# An antibody Fv against a lactose/cellobiose PTS subunit IIB

The site posed a mixed chemical problem: acidic side chains that are costly to strip of water lay beside tyrosine rings and small residues that leave the backbone exposed. It belonged to the lactose/cellobiose PTS transporter subunit IIB from Lactobacillales. All structures, and all judgments of whether a mutation raised, lowered or preserved binding, were computed rather than measured.

Target sequence: MIEAEAKTATEEAVVVAEAQLDAKTEKKVIESLAKGKENINVLVLCAGAGTSAMLANALKEGAEKYDAPITADAGAYGSHYEIMSDYDVIVLAPQVNSYYDDIKKDTDNLGIKLLATKGAEYIALTRDPEKAIEYILSEV

Starting Fv: VH: QVQLVQSGAEVKKPGASVKVSCKAFGYNFTKRGIHWVRQAPGQGLEWVGWIHTKKGVTRYAQKFQGRVTMTRDTSISTAYMELSRLRSDDTAVYYCARGGDGDGGELASWGQGTMVTVSS VL: DIQMTQSPSSVSASVGDRVTIACQASQYILTQVNWYQQRPGKAPQLLIYAASNLHSGVPSRFSGSGSGTDFTLTINSLQPEDFATYYCQQVISLPYTFGGGTKLEIK

Backbone model:
């Protein structure tokens, strides 16, 4: 009984310590990626005007949680011509990836970083604010 | 209330140039780009091009590339379209238009149109 | 360039009728279609944006639907002021091409 309780208490303390170390490591990775960077304004382009803001929301959540220098908006592909010059990075959602070559001409002319993701990668980023922030920071 | 007021009708000879103005009222001119759309008599609508009013970046339909120049003067909230080397098939009403509050690329506000007649 | 094919090119109808106007894109354009009304001698006016969203101030007898390549504008219970020419426009890529128009005439 006493040895089993001591083992259990030690195992719980190790799990707590590992969780705290993991959190510090995550923030340190983001701080390293963000070093020397000013705010990065991101536009996520998707199929519908009001249907997909998930990655933009994940980026907003991650930016707040990790104090990352990122702001993000979502828009419908096609409507971006009026606003795209206000952004540093454009991310194409999977349903609009077929337009990559078309929009790349414009992003190259304006010095905007263009990113495209595959469906599984996109969905994973929308569910993980930390990964979404790391994705943007690692690509700029 | 958003309003776009265009310059008056023009009569030109082939080979000349025309410059149409579009003065914006009732909104922050640099928040939305200006599109130009033309309509030949009895015909449909044709997109000519677009200008980013804040930065001056332009995009033109390929058939007008090299003949059209779009500019703006932000101090007087005015956009301009100049079309050079005019031909008789450039005879049309030229509209300026501005995007609306939706983000579907809609042209929510239109000028009254400027008739440009090209005749020899 | 993306072509937008409207049908019919003209239609005659009576006040109170229901009219449907079709627009077909030459390639997949999601829901990026706008609809405009143009009365004789006037500038076009926006009716519908993003295929189905009613522009502010447009009567509820107007509706739009479709996605992909096939789109429709429907006018329920036609009124005298609805006799005009109607245009669709794709807004997914430049140049933002228009359909050829559908002239709605009073019978």
């Amino acid at each position: 009984m006493i040895e089993a309780e001591a083992k259990t208490a030690t195992e719980e303390a190790v799990v707590v310590a590992e969780a705290q170390l993991d959190a510090k490591t995550e923030k340190k990775v983001i701080e390293s990626l963000a070093k020397g960077k000013e705010n990065i304004n991101v536009l996520v382009l998707c199929a519908g005007a009001g249907t997909s803001a998930m990655l933009a929301n994940a980026l907003k959540e991650g930016a707040e949680k990790y104090d990352a220098p990122i702001t993000a908006d979502a828009g419908a592909y096609g409507s971006h011509y009026e606003i795209m010059s206000d952004y540093d990075v454009i991310v194409l959602a999977p349903q609009v990836n077929s337009y990559y070559d078309d929009i790349k001409k414009d992003t190259d002319n304006l010095g905007i970083k263009l990113l495209a993701t595959k469906g599984a990668e996109y969905i994973a980023l929308t569910r993980d604010p930390e990964k979404a922030i790391e994705y943007i920071l690692s690509e700029v | 209330q958003v309003q776009l007021v265009q310059s008056g009708a023009e009569v030109k000879k082939p080979g000349a140039s025309v410059k149409v103005s579009c003065k914006a009222f009732g909104y922050n001119f640099t928040k939305r780009g200006i599109h130009w759309v033309r309509q030949a008599p009895g015909q449909g609508l044709e997109w000519v091009g677009w200008i980013h009013t804040k930065k001056g970046v332009t995009r033109y339909a390929q058939k007008f590339q090299g003949r059209v120049t779009m500019t703006r003067d932000t101090s007087i909230s005015t956009a301009y379209m100049e079309l050079s080397r005019l031909r008789s098939d450039d005879t049309a009403v030229y509209y300026c238009a501005r995007g609306g509050d939706g983000d579907g690329g809609e042209l929510a506000s239109w000028g009254q149109g400027t008739m440009v007649t090209v005749s020899s | 360039d993306i072509q937008m094919t409207q049908s019919p090119s003209s239609v005659s109808a009576s006040v109170g009728d229901r009219v449907t106007i079709a627009c077909q894109a030459s390639q997949y354009i999601l829901t990026q279609v706008n609809w405009y009304q143009q009365r004789p001698g006037k500038a076009p006016q926006l009716l519908i944006y993003a295929a189905s969203n009613l522009h502010s101030g447009v009567p509820s007898r107007f509706s739009g639907s479709g996605s992909g390549t096939d789109f429709t504008l429907t006018i329920n219970s036609l009124q005298p002021e609805d006799f005009a020419t109607y245009y669709c426009q794709q807004v997914i890529s430049l140049p933002y091409t228009f359909g050829g128009g559908t002239k709605l005439e009073i019978k």

Numbering is sequential along each chain, and binder residues are marked heavy or light. Each round was built on and compared with the baseline, the best design up to that point.

## The light-chain loops and the CDR-H2 edge

In round 1, light Y96N was predicted to be about equivalent to the baseline and was not kept. Light Tyr96, in CDR-L3, had hydrogen-bonded to the backbone of target Gly78 and rested against target Tyr81. Asparagine held no steady contact, so the contacts did not explain the tolerance.

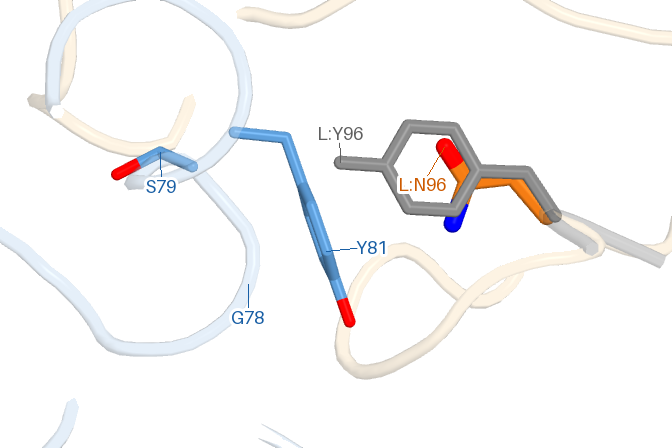
Light Y96N beside target Gly78, Ser79 and Tyr81, with the old side chain gray, the new one orange and target residues blue. Throughout, dashed lines are the polar contacts of just the one model drawn; some don't hold up in repeat predictions, and the text doesn't count them.

Round 2's heavy K55S left the modelled binder about as sticky as before, and the baseline stood. The CDR-H2 lysine had lain against target Ser85 and bonded to its backbone, whereas serine only grazed it. New packing of light Gln32 against target Tyr77 may have compensated.

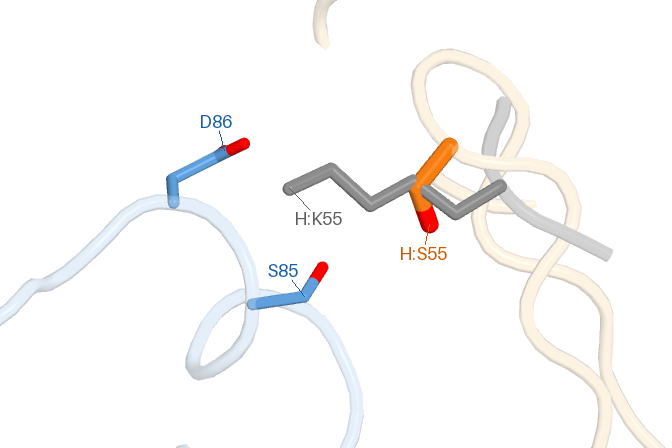
Heavy K55S beside target Ser85 and Asp86.

Round 3 introduced light I92P, computed to be strongly destabilizing for binding. Light Ile92 had nestled against target Tyr77 and Tyr99, and the variant could not be placed reliably. Proline probably removed useful nonpolar surface or distorted CDR-L3.

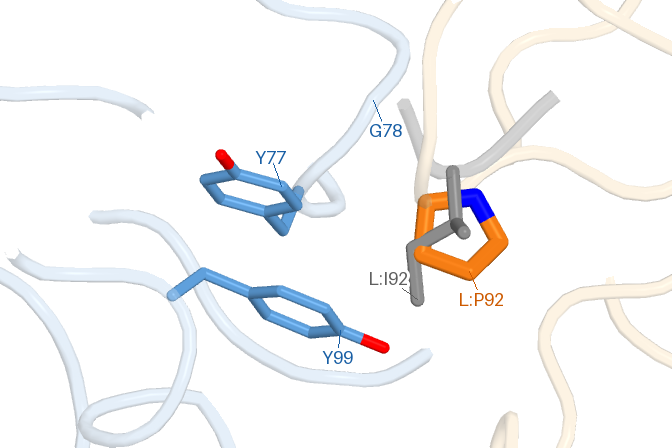
Light I92P beside target Tyr77, Gly78 and Tyr99.

The binder bearing light Q32L, in round 4, was expected to engage far less tightly than the baseline. The CDR-L1 glutamine had hydrogen-bonded to the backbone of target Tyr77, which a leucine side chain cannot do. That was a plausible cause, although no dependable complex emerged to show it.

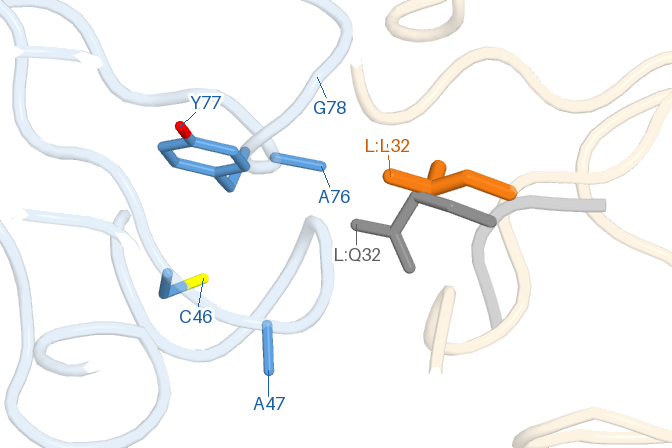
Light Q32L beside target Ala47, Ala76 and Tyr77.

## The acidic residues and the Ala76–Ser79 stretch

Round 5 assessed heavy G99P, and the predicted effect was beneficial. The CDR-H3 glycine had only brushed target Glu82. Proline packed against it, and heavy Trp50 gained a hydrogen bond to the same glutamate, although heavy Asp103 lost its packing with target Ala49. The ring may have filled space while stiffening the loop. This became the baseline.

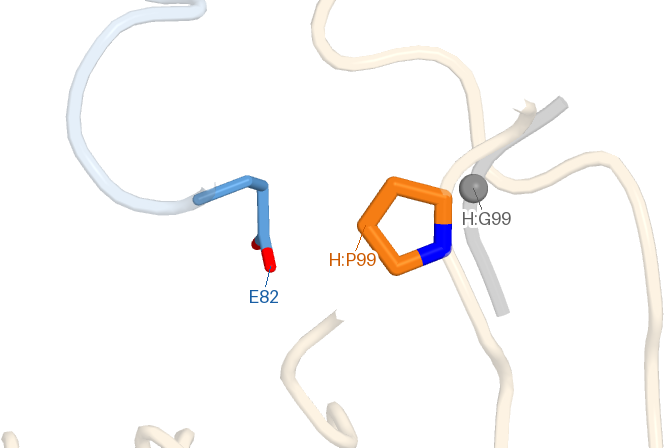
Heavy G99P beside target Glu82.

In round 6, heavy K55Y + light V91S gave weaker predicted binding than the baseline. The tyrosine retained contact with target Ser85 and reached Leu110. In CDR-L3, valine had skimmed target Tyr77, Gly78 and Ser79, but serine skimmed only Gly78. Light Gln32 lost a bond to the backbone of target Ala47, and light Tyr96 lost its contacts. Neither mutation could be blamed alone.

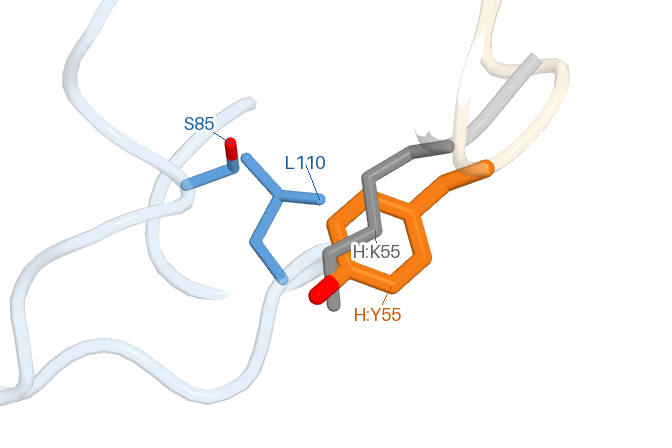
Heavy K55Y beside target Ser85 and Leu110.

Round 7's heavy R59I rendered the modelled binder far less sticky. Heavy Arg59, in CDR-H2, had formed a salt bridge with Asp106 on a target helix. Isoleucine offered no charge and yielded no trustworthy binding geometry, suggesting that the pair anchored the complex.

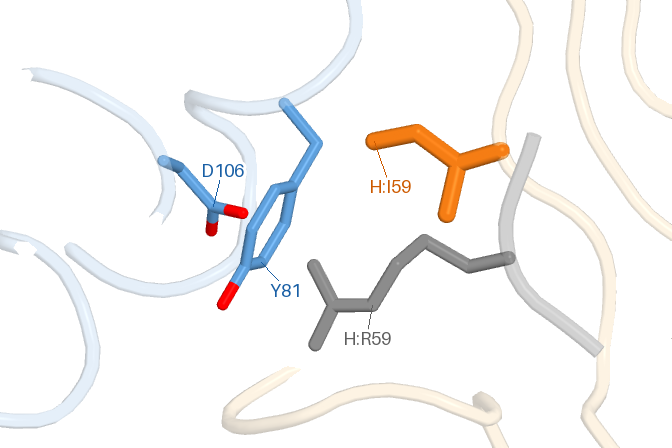
Heavy R59I beside target Tyr81 and Asp106.

Round 8 introduced light V91F, computed to stabilize binding. Where valine had made only glancing contact, phenylalanine lay against target Ala76 and Gly78, whose small size probably left room for a ring. Heavy His52 gained a hydrogen bond to target Asp86, heavy Lys55 bonded to the backbone of target Ser85, and contacts around target Glu82 rearranged. The mutation was carried forward.

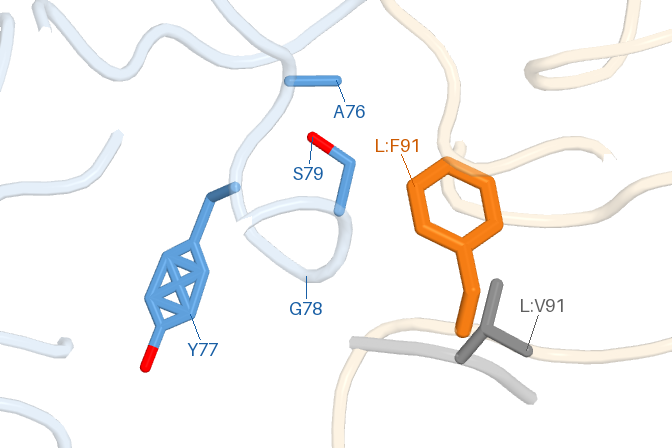
Light V91F beside target Ala76, Tyr77, Gly78 and Ser79.

## Around target Ser85, Tyr81 and the strand

With heavy K55N, in round 9, the binder was expected to engage more tightly, and it became the baseline. Lysine's packing and backbone bond at target Ser85, and its salt bridge to target Asp86, gave way to a hydrogen bond with Ser85. A compact amide may have been cheaper to immobilize than lysine while reaching further than serine.

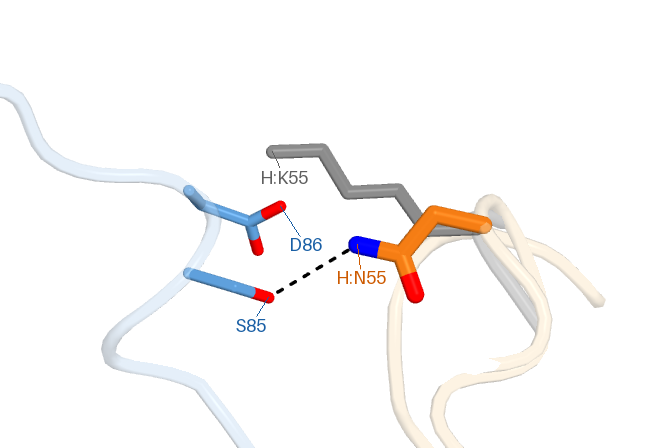
Heavy K55N beside target Ser85 and Asp86.

Round 10 assessed heavy G102R + light L94F, and the predicted effect was detrimental. Heavy position 102, in CDR-H3, had no stable contact before or after, and light position 94, in CDR-L3, met target Tyr81 either way. Heavy Trp50 gained a bond to target Glu82, but heavy His52 and Asn55 lost theirs to target Asp86 and Ser85. The pairing obscured which mutation was responsible.

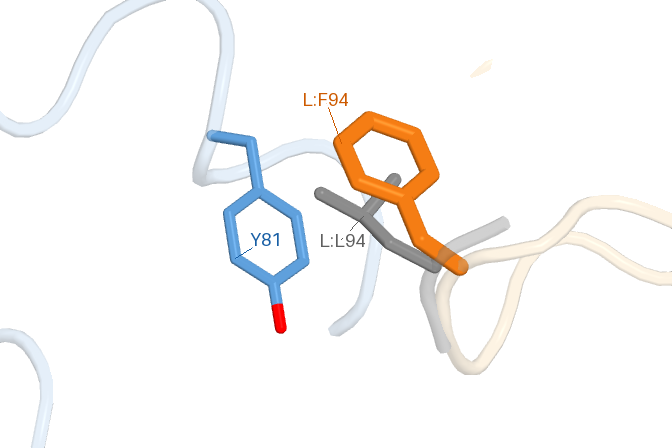
Light L94F beside target Tyr81.

In round 11, heavy V57I + heavy D103E gave stronger predicted binding, and both entered the baseline. In CDR-H2, valine had lacked steady contact, while isoleucine lightly touched target Ser85 and Leu110. In CDR-H3, glutamate preserved aspartate's backbone-to-backbone bond with target Ala76, added packing against target Ala49, Ala74 and Gly75, and bonded through its backbone to target Ser79. Its extra methylene may have improved the fit along the strand, but neither mutation was tested alone.

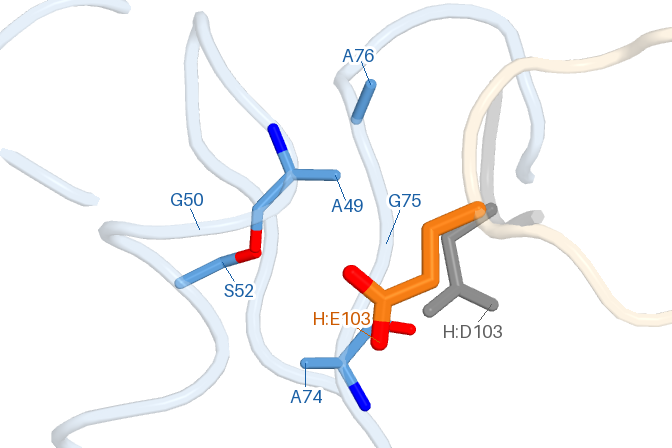
Heavy D103E beside target Ala49, Ala74, Gly75 and Ala76.

## The light chain against the target tyrosines

Round 12 repeated light Q32L, which made the modelled binder far less sticky than the baseline. Glutamine's bonds to the backbone of target Ala47 and Tyr77 were replaced by packing against Tyr77. Heavy Arg32 also lost its salt bridge to target Glu82, and heavy His52 switched from target Asp86 to Ser85. Nonpolar contact apparently could not replace the amide's bonds.

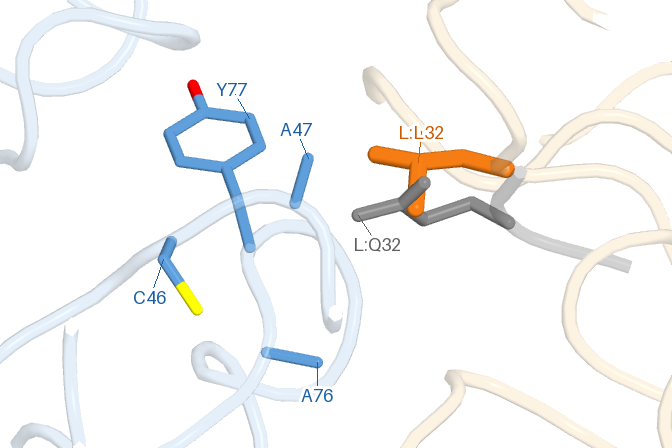
Light Q32L beside target Cys46, Ala47, Ala76 and Tyr77.

Round 13 introduced light L94F alone, computed to be strongly destabilizing for binding. Phenylalanine met target Tyr81 as leucine had, but the heavy Arg32 salt bridge and the heavy His52 contacts with target Asp86 disappeared. The larger ring may have shifted the Fv, at a cost that new contacts with target Glu82 and Ser85 did not repay.

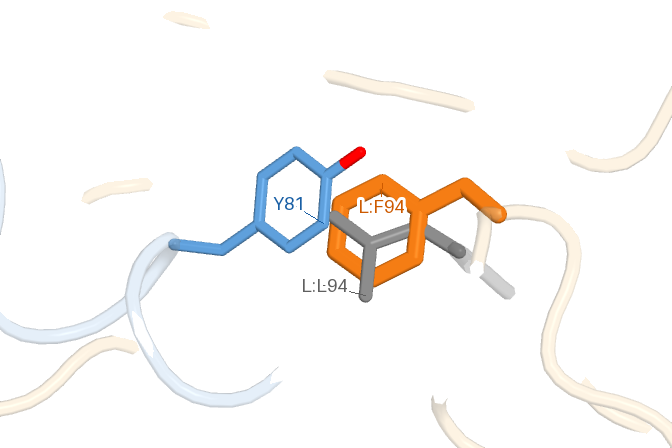
Light L94F beside target Tyr81.

## CDR-H1 and CDR-H3

The binder bearing heavy G33R, in round 14, was expected to engage far less tightly. The CDR-H1 glycine had bonded through its backbone to target Glu82, and the variant found no reliable placement. Despite its complementary charge, arginine probably did not fit where the backbone approached so closely.

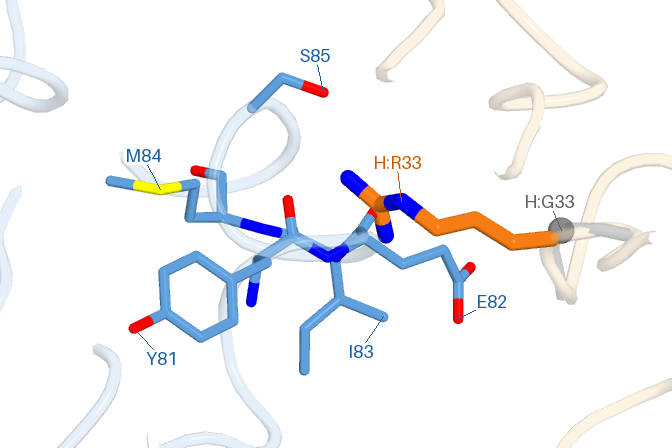
Heavy G33R, laid onto the earlier design's pose, beside target Tyr81, Glu82 and Ser85.

Round 15 assessed heavy G104L, with a detrimental predicted effect. Glycine had scarcely reached target Ala76 and Ser79. Leucine packed against Ala76, but the heavy Arg32 salt bridge was lost, perhaps because added bulk in CDR-H3 displaced the neighbouring loop.

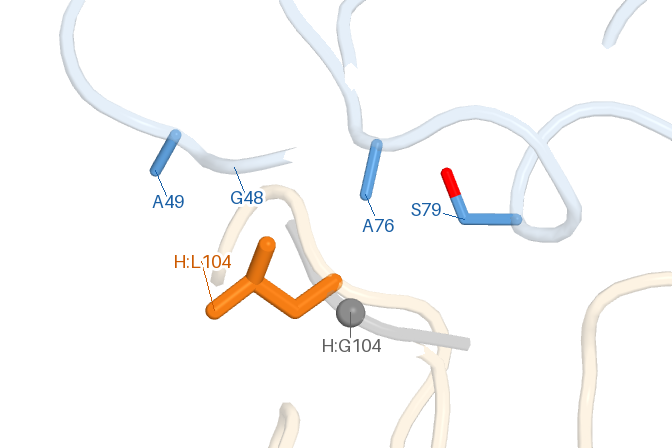
Heavy G104L beside target Ala49, Ala76 and Ser79.

In round 16, heavy R32N gave weaker predicted binding than the baseline. Arginine's salt bridge to target Glu82 vanished, asparagine made no lasting contact, and heavy Gly33 lost its backbone bond to that glutamate. Renewed packing there by heavy Pro99 seemingly could not replace these polar partners.

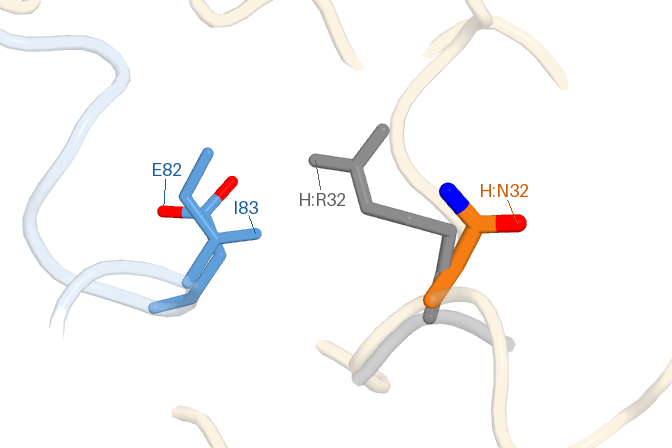
Heavy R32N beside target Glu82 and Ile83.

## The whole interface

The best design came from round 11 and carried heavy K55N + V57I + G99P + D103E with light V91F. It was predicted to bind far better than the start, with a confidently modelled interface.

Final Fv: VH: QVQLVQSGAEVKKPGASVKVSCKAFGYNFTKRGIHWVRQAPGQGLEWVGWIHTKNGITRYAQKFQGRVTMTRDTSISTAYMELSRLRSDDTAVYYCARPGDGEGGELASWGQGTMVTVSS VL: DIQMTQSPSSVSASVGDRVTIACQASQYILTQVNWYQQRPGKAPQLLIYAASNLHSGVPSRFSGSGSGTDFTLTINSLQPEDFATYYCQQFISLPYTFGGGTKLEIK

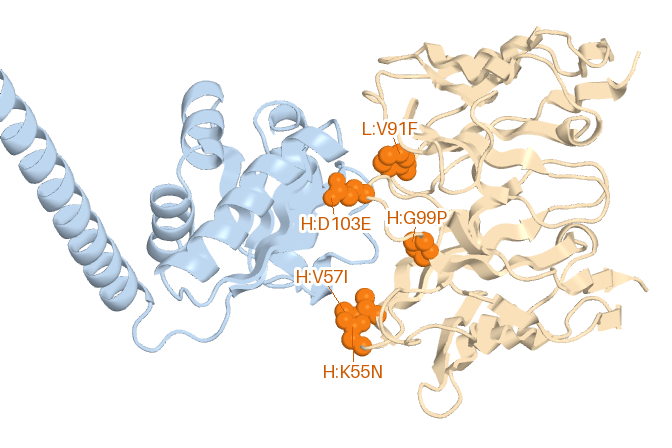
The final complex, with the target pale blue, the binder pale orange and side chains that differ from the start as orange spheres.

The predictions favored well-placed partners for the target's acids: heavy Arg59 for Asp106, heavy Arg32 and the heavy Gly33 backbone for Glu82, and heavy His52, which was never varied, for Asp86. They preferred amides at light 32, facing target backbone, and at heavy 55, facing target Ser85.

For packing, they favored an aromatic ring at light 91 over target Ala76 and Gly78, with aliphatic light Ile92 and Leu94 against the target tyrosines. Heavy Trp50, also unvaried, covered target Tyr81 and Glu82. Proline suited heavy 99, and heavy Ile57 and Glu103 were supported only as a pair.

They disfavored proline at light 92, phenylalanine at light 94, bulky replacements for heavy Gly33 and Gly104, and hydrophobic substitutes for light Gln32 or heavy Arg59. Added local packing tended not to improve predicted binding when polar contacts were lost across the interface.